# Fitting a minibinder to a charged surface

Charged side chains are comfortable in water, so a binder that covers them has to offer something in return. The site considered here, on a DUF6301 family protein from Nocardia, mixes arginines and glutamates with exposed backbone and hydrophobic side chains. The problem is to satisfy these different chemistries with one 75-residue minibinder.

Target sequence: MQVDIEGAVRIAALAKEFDWTGYVDDLPQFCDLAGWEIARSGENGATLRTDMDVRRPEARVFKQKRIFEYISPYVTDIVDRSVQWGEARKLVVDAFADLGNALISTIGIPDRTIPGIHPAMGWDNLNISIDLRGSLRSVSLELSNPKYR

Starting binder: MKKIKVYFKREDDGFYAEVDLDDLLPFKGNEEELRELIKEYIFEDIRHPDMIKEIKDQLEKVVERIEKIVKENKQ

Co-folded model of the target and the binder:
């Protein structure tokens, strides 16, 4: 399971400092600073090409009309479905711990934590929320507009 | 390894998603978490947000069907 800790930390730190307006118009400037490209735009969002060192160096952007909802880059590989659940779970929990420790060291102590087999951490800033979550076969990083719920 | 294969109809075409039952069985006692995890499993392979919007109504029915299969499994 490939995990891009340095890429995830860099993007989280960038997102924390970026001057979000909450509109999708933020996206070109954020991508320019991140070194990312807008690949495919649509009515409900976009697909980005990222520089993450993973097999799917992509991100998904969700929006409603002109309101930015969230960005979800892949920061880990997706564990192959041939790997049994118990082994996949261990890989995901270990990756979550490594990513979580690196994020804590860079952007501080999370405001929200959920322990267990689907662990989560969240950092709430005025104009952006940053969330790390252990999924079934990957760890997700999410940059979300706190004013859109 | 038991797989549940589901079909989502779009305007001009459609696509299949697969869900591995063994990944979901540990959560059959947690109804709310199970539904959320089924959605995440399906979304894992969907790369563009517009595809999620197109299948929104079908998704709820598919999630309910998969949840029932998980709950009725005797393992």
């Amino acid at each position: 399971m490939q995990v891009d800790i340095e890429g995830a930390v860099r993007i989280a730190a960038l997102a924390k400092e970026f001057d979000w307006t909450g509109y999708v118009d933020d996206l070109p400037q954020f991508c320019d600073l991140a070194g990312w490209e807008i690949a495919r735009s649509g009515e409900n969002g976009a697909t980005l090409r990222t520089d993450m060192d993973v097999r799917r160096p992509e991100a998904r952007v969700f929006k409603q009309k002109r309101i930015f909802e969230y960005i979800s880059p892949y920061v880990t590989d997706i564990v192959d479905r041939s790997v049994q659940w118990g082994e996949a779970r261990k890989l995901v929990v270990d990756a979550f711990a490594d990513l979580g420790n690196a994020l804590i060291s860079t952007i501080g102590i999370p405001d929200r934590t959920i322990p267990g087999i689907h662990p989560a951490m969240g950092w709430d800033n005025l104009n952006i929320s940053i969330d790390l979550r252990g999924s079934l076969r990957s760890v997700s990083l999410e940059l979300s507009n706190p004013k859109y719920r | 390894m038991k797989k549940i294969k589901v079909y989502f109809k779009r305007e001009d075409d459609g696509f299949y998603a697969e869900v591995d039952l063994d990944d979901l069985l540990p959560f059959k006692g947690n109804e709310e978490e199970l539904r959320e995890l089924i959605k995440e499993y399906i979304f894992e392979d969907i790369r563009h947000p517009d595809m999620i919007k197109e299948i929104k109504d079908q998704l709820e029915k598919v999630v309910e069907r998969i949840e029932k299969i998980v709950k009725e499994n005797k393992q």

Every structure and binding effect below is a computed estimate, plausible but not measured. Each variant mutates the working design, the best binder so far, and replaces it only if predicted to do better. Residues belong to the binder unless labelled as the target's.

## 1. Y41N and K53N

Y41 sits in helix 2 and K53 in helix 3. Their contacts are unknown because the starting design cannot be placed reliably on the target. Does asparagine at both positions change the binder's hold?

Result: Yes, the predicted hold weakens. Placement stays uncertain, so no contacts explain the decline, and the starting design stays.

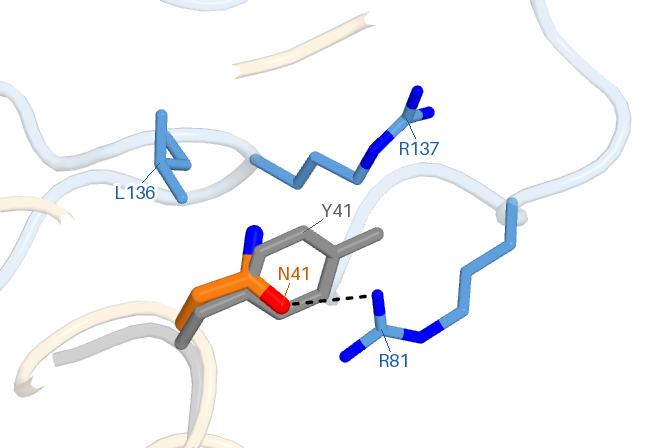
Y41N near target R81, L136 and R137, with the old side chain gray, the new one orange and target residues blue. Throughout, dashed lines are the polar contacts of just the one model drawn; the description keeps to bonds found in a majority of the models.

## 2. F27Y and M51E

Loop residue F27 and helix 3 residue M51 likewise have no assignable contacts. Should mutating them worry us?

Result: No, binding is expected to improve, and both mutations are kept. The binder now takes a definite position, with Y27 against target W85 and I117, and E51 forming a salt bridge with target R40. Either contact could help anchor it.

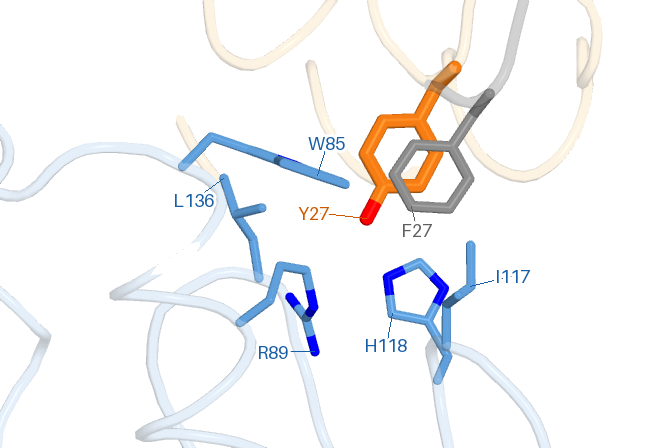
F27Y beside target W85, I117 and H118.

## 3. H48S and K53Q

Loop residue H48 rests on target R40 and T47 and hydrogen-bonds to that arginine's backbone. K53 lies against target N44. What do serine and glutamine do to the interaction?

Result: They loosen it in the prediction. The binder loses its clear placement, perhaps because serine is too small to cover histidine's patch, though K53Q may also contribute.

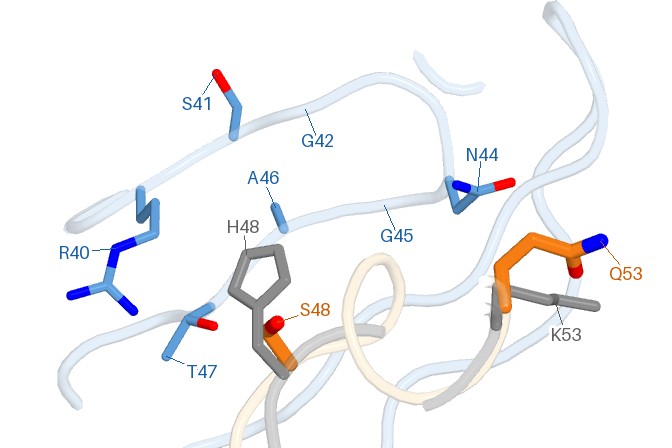
H48S and K53Q near target R40, N44 and T47.

## 4. Y27K and D50E

Y27 touches target W85 and I117. In helix 3, D50 sits against target G42 and hydrogen-bonds to target N44 and the backbone of target E43 and N44. Is this variant stronger, weaker or unchanged?

Result: A much weaker predicted binder, with no dependable placement. Lysine removes an aromatic ring, while glutamate's extra carbon may push its carboxylate past the backbone groups that aspartate reaches.

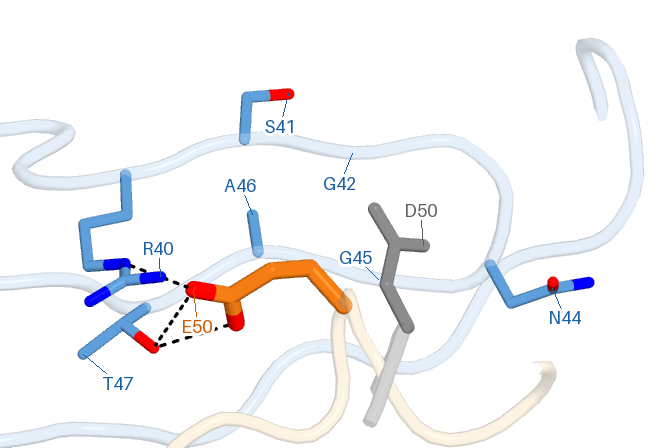
D50E beside target G42, N44 and G45.

## 5. L37F and E67L

L37 in helix 2 touches target L136, while E67 in helix 3 has no lasting target contact. What would you anticipate from phenylalanine and leucine, respectively?

Result: A predicted improvement, and both are carried forward. F37 reaches target H118 as well as L136, although E33 leaves target I117. L67 finds no steady partner, making the broader ring the likelier, but unproven, cause.

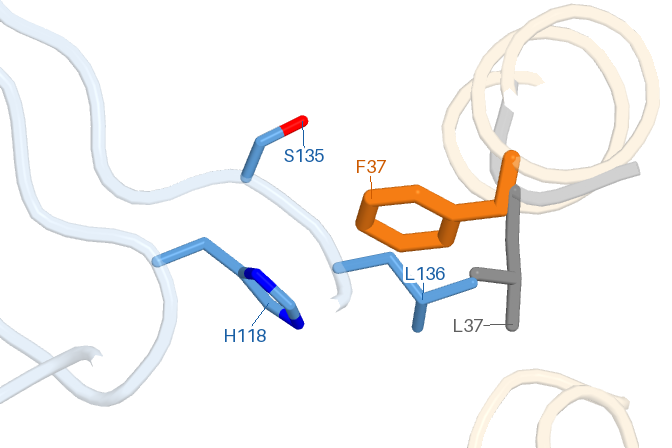
L37F near target H118, S135 and L136.

## 6. E44K and E51N

E44 in helix 2 pairs with target R81, touches target I78 and makes a backbone hydrogen bond with target R56. E51 pairs with target R40. Does replacing them make a weaker binder?

Result: Yes, far weaker as modelled, and no reliable complex emerges. Both mutations remove an acid facing an arginine, and lysine probably adds repulsion.

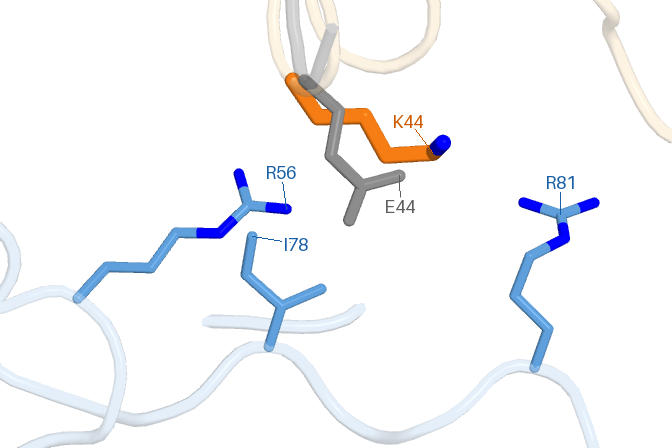
E44K among target R56, I78 and R81.

## 7. P26I and R47D

Both positions are in loops. P26 leans on target W85, while R47 forms a salt bridge with target E58 and lies against the like-charged target R56. Does this variant hold on any differently?

Result: Yes, its computed hold is far poorer and its position uncertain. Aspartate might suit target R56, but it probably repels target E58. Losing proline may also relax a useful loop shape.

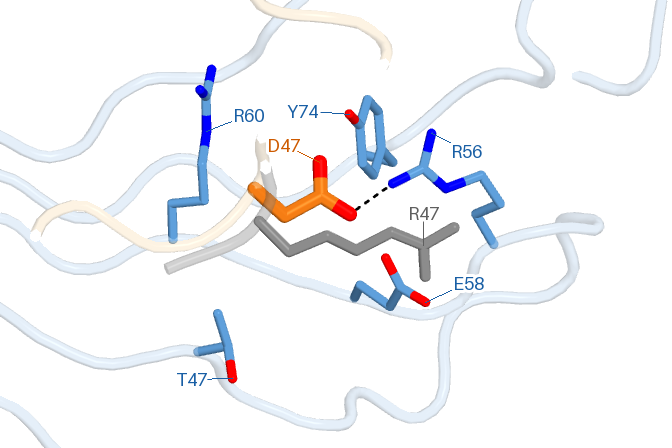
R47D near target R56, E58 and R60.

## 8. F37M and R47Y

F37 covers target H118 and L136, and R47 sits by target R56 and E58. Are methionine and tyrosine any cause for concern?

Result: Yes, binding is predicted to worsen. M37 touches target W85 and L136 but misses target H118. Y47 meets target R56 and R60, with a backbone hydrogen bond to the latter. These gains apparently fail to repay the lost ring contact and salt bridge.

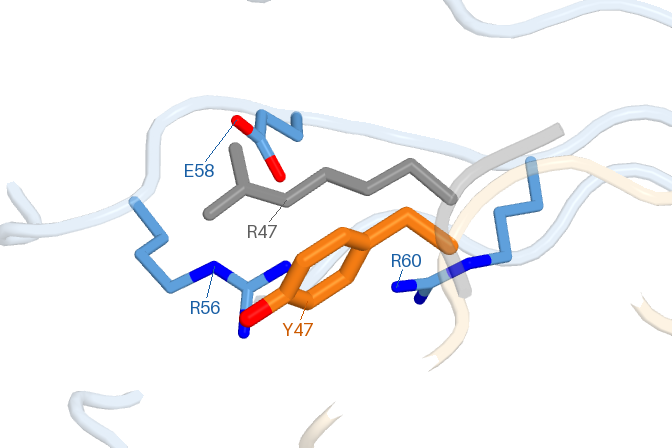
R47Y beside target R56, E58 and R60.

## 9. D20W and K53N

D20 in strand 2 grazes target R81, and K53 rests on target N44. What happens to the interaction with tryptophan and asparagine in their places?

Result: The modelled interaction loosens. W20 has no stable contact, and N53 only brushes target N44. The binder shifts, gaining contacts through D22 and E44 but losing the packing of P26 and Y27 against target W85, possibly a poor trade.

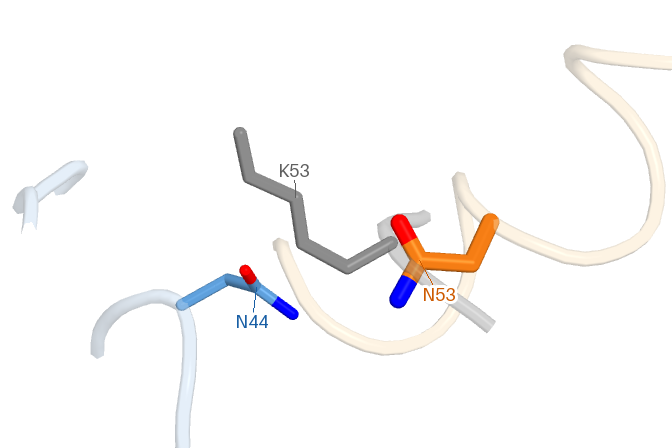
K53N next to target N44.

## 10. Y27D and H48F

Y27 now hydrogen-bonds to target W85 and H118 and nestles against them and target L136. H48 touches target R40, A46 and T47, keeping its backbone hydrogen bond. Which bin fits this variant: stronger, weaker or no change?

Result: Stronger, by prediction, so it becomes the working design. F48 lies across target R40, S41 and G42. D27 hardly reaches target W85, but K28 and E33 move against that ring, and D23 pairs with target R81. Phenylalanine's packing may outweigh the loss of tyrosine.

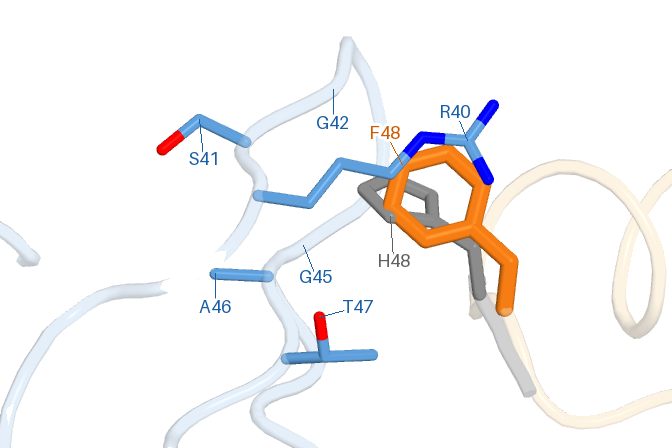
H48F over target R40, S41 and G42.

## 11. D27Y and K56E

D27 only skims target W85, and K56 in helix 3 has no regular target partner. What should we expect from restoring the tyrosine and reversing the lysine's charge?

Result: A computed improvement, and both mutations stay. Y27 regains its hydrogen bonds and packing, while E56 makes no steady contact. The binder shifts, pairing E18 with target R81 and switching D23 to target R137. The tyrosine plausibly helps, though extra negative charge could too.

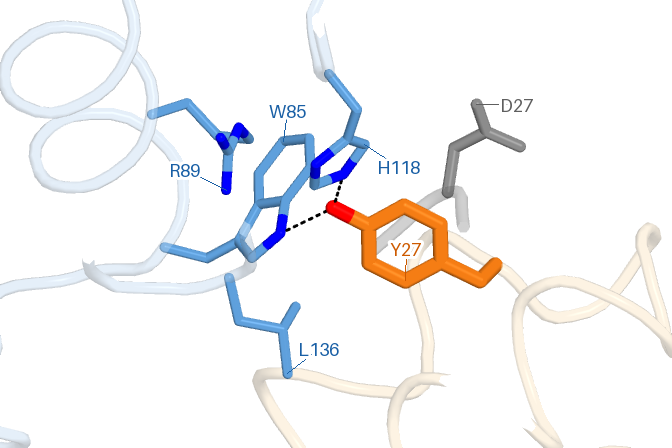
D27Y near target W85, H118 and L136, with the old binder laid onto the new pose.

## 12. R47Y and P49F

R47 pairs with target E58. P49, at the start of helix 3, fits against target N44, G45, A46 and F62. Would aromatic rings here weaken the binder?

Result: Yes, greatly, according to the prediction, and no clear binding position remains. Tyrosine cannot make the salt bridge, and phenylalanine may be too bulky for proline's niche.

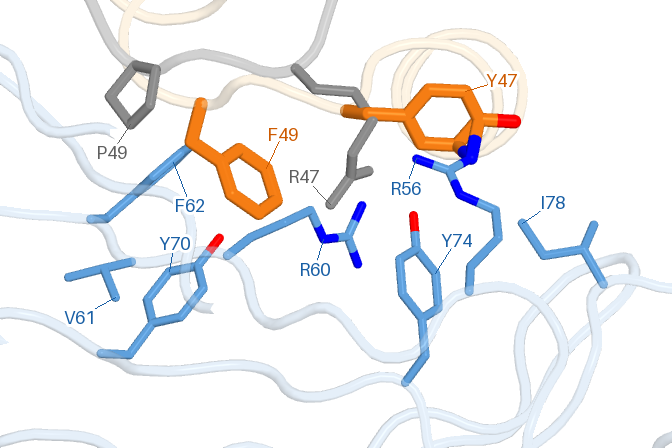
P49F and R47Y near target R56, R60 and F62.

## 13. Y27F and F37L

Y27 hydrogen-bonds to target W85 and H118, and both Y27 and F37 press against target H118 and L136. Does returning to the starting residues alter the hold?

Result: Yes, the predicted hold drops sharply. F27 touches only target H118, while L37 meets target H118, S135 and L136. Salt bridges from E18 and E36 disappear. The missing hydroxyl may matter, but its effect cannot be separated from that of F37L.

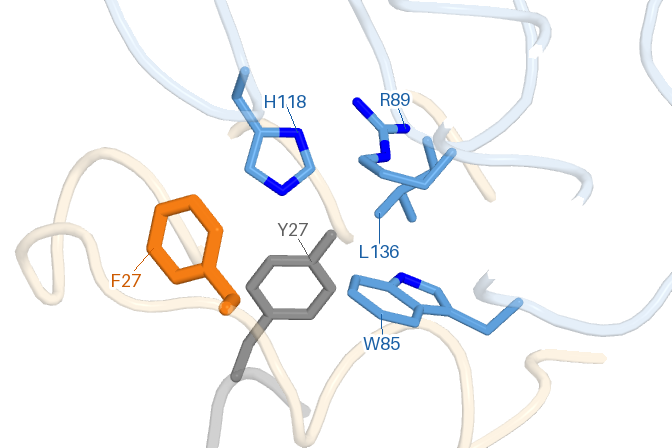
Y27F beside target W85, H118 and L136.

## 14. E36Y and F37R

In helix 2, E36 forms a salt bridge with target R133, and F37 covers target H118 and L136. Need we worry about tyrosine and arginine here?

Result: Yes, binding is expected to be far worse. Y36 takes over target H118 and L136, R37 lies against target W85 and L136, and Y27 loses its hydrogen bond to target W85. Removing an acid and adding a positive charge probably suits this arginine-rich region badly.

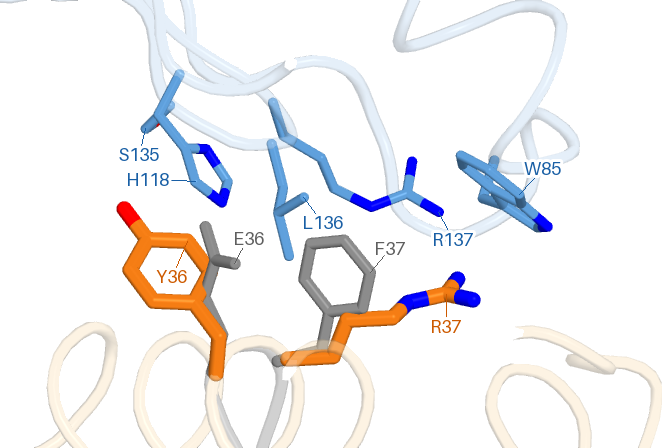
F37R and E36Y near target W85, H118 and L136, with the old binder laid onto the new pose.

## 15. R47E and F48N

R47 pairs with target E58, and F48 rests on target R40 and S41. How do glutamate and asparagine affect the interaction?

Result: They loosen the computed interaction severely, leaving the placement unresolved. Glutamate would face another acid, and asparagine lacks phenylalanine's broad surface, so either could be responsible.

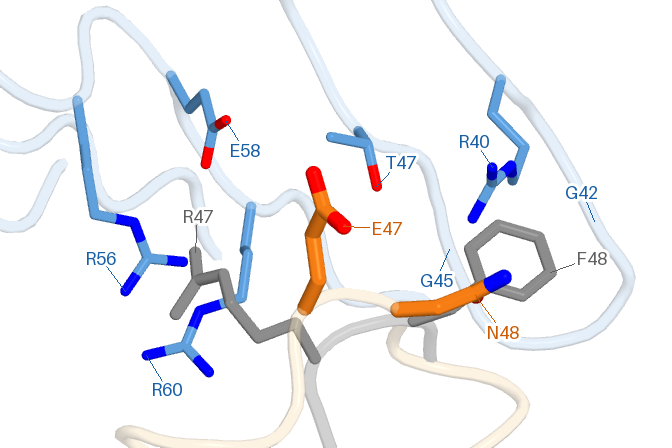
R47E and F48N near target R40, R56 and E58.

## 16. F37L and F48N

F37 contacts target H118 and L136, while F48 contacts target R40 and S41. With both rings replaced, is the binder stronger, weaker or the same?

Result: Much weaker, as predicted. L37 keeps the same partners, but N48 scarcely reaches target R40, and neighbouring P49 and D50 lose some packing. This suggests that a ring at position 48 helps seat the segment, although F37L may share the blame.

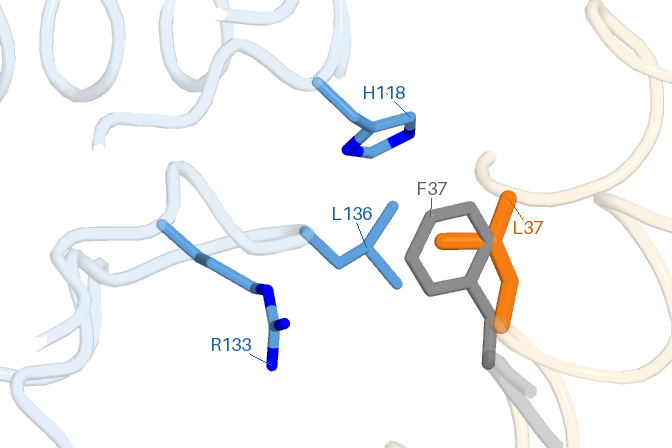
F37L near target H118, R133 and L136.

## 17. F43A and I46E

F43 in helix 2 makes a backbone hydrogen bond with target R60, which loop residue I46 just brushes. What outcome would you expect from alanine and glutamate?

Result: A steep predicted decline, with no trustworthy placement. The contacts do not explain it, since alanine keeps the backbone. These hydrophobic side chains may instead support the binder's own fold.

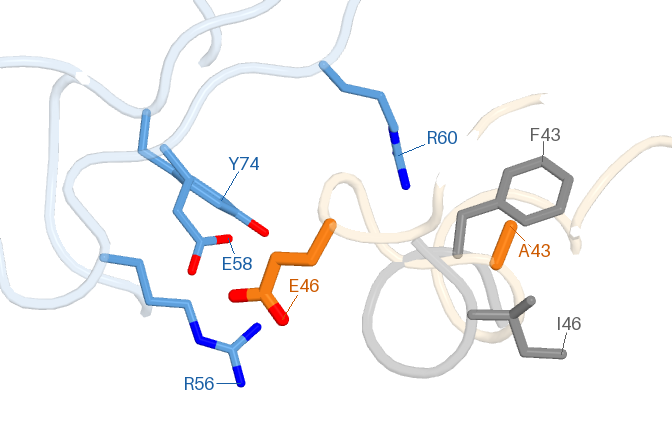
I46E and F43A near target R56, E58 and R60, with the variant laid onto the earlier design's pose.

## What this target wants

The best design is variant 11, predicted to bind far better than the start and with a confidently modelled interface. It carries F27Y, L37F, H48F, M51E, K56E and E67L.

Final binder: MKKIKVYFKREDDGFYAEVDLDDLLPYKGNEEELREFIKEYIFEDIRFPDEIKEIEDQLEKVVERILKIVKENKQ

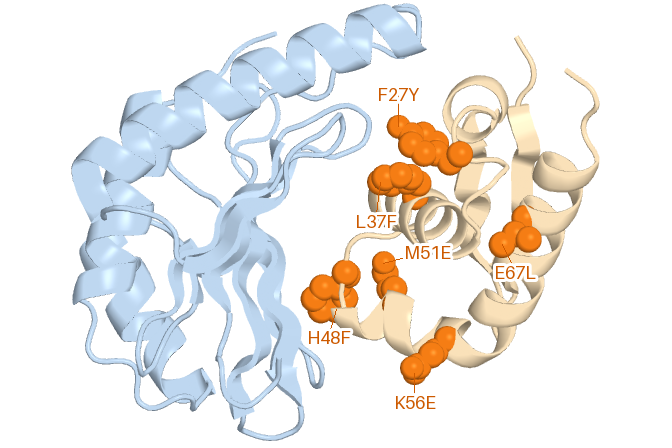
The final complex, with the target pale blue, the binder pale orange and side chains that differ from the start as orange spheres.

Because mutations came in pairs, preferences at single positions are inferences. The predictions favor aromatic rings on the patch formed by target W85, H118 and L136: tyrosine at 27, which also hydrogen-bonds, and phenylalanine at 37. Along target R40 to A46, they favor phenylalanine at 48, compact proline at 49 and short aspartate at 50 to engage the backbone, with lysine at 53 alongside.

They also favor matching charges locally. E18, D23, E36, E44 and E51 meet target R81, R137, R133, R56 and R40, respectively, while position 47 does best as an arginine facing target E58.

The changes to avoid, on these predictions, are removing the charge pairs at 36, 44, 47 and 51, putting small polar residues at 48, enlarging 49 or 50, and stripping the hydrophobic side chains from 43 and 46 together.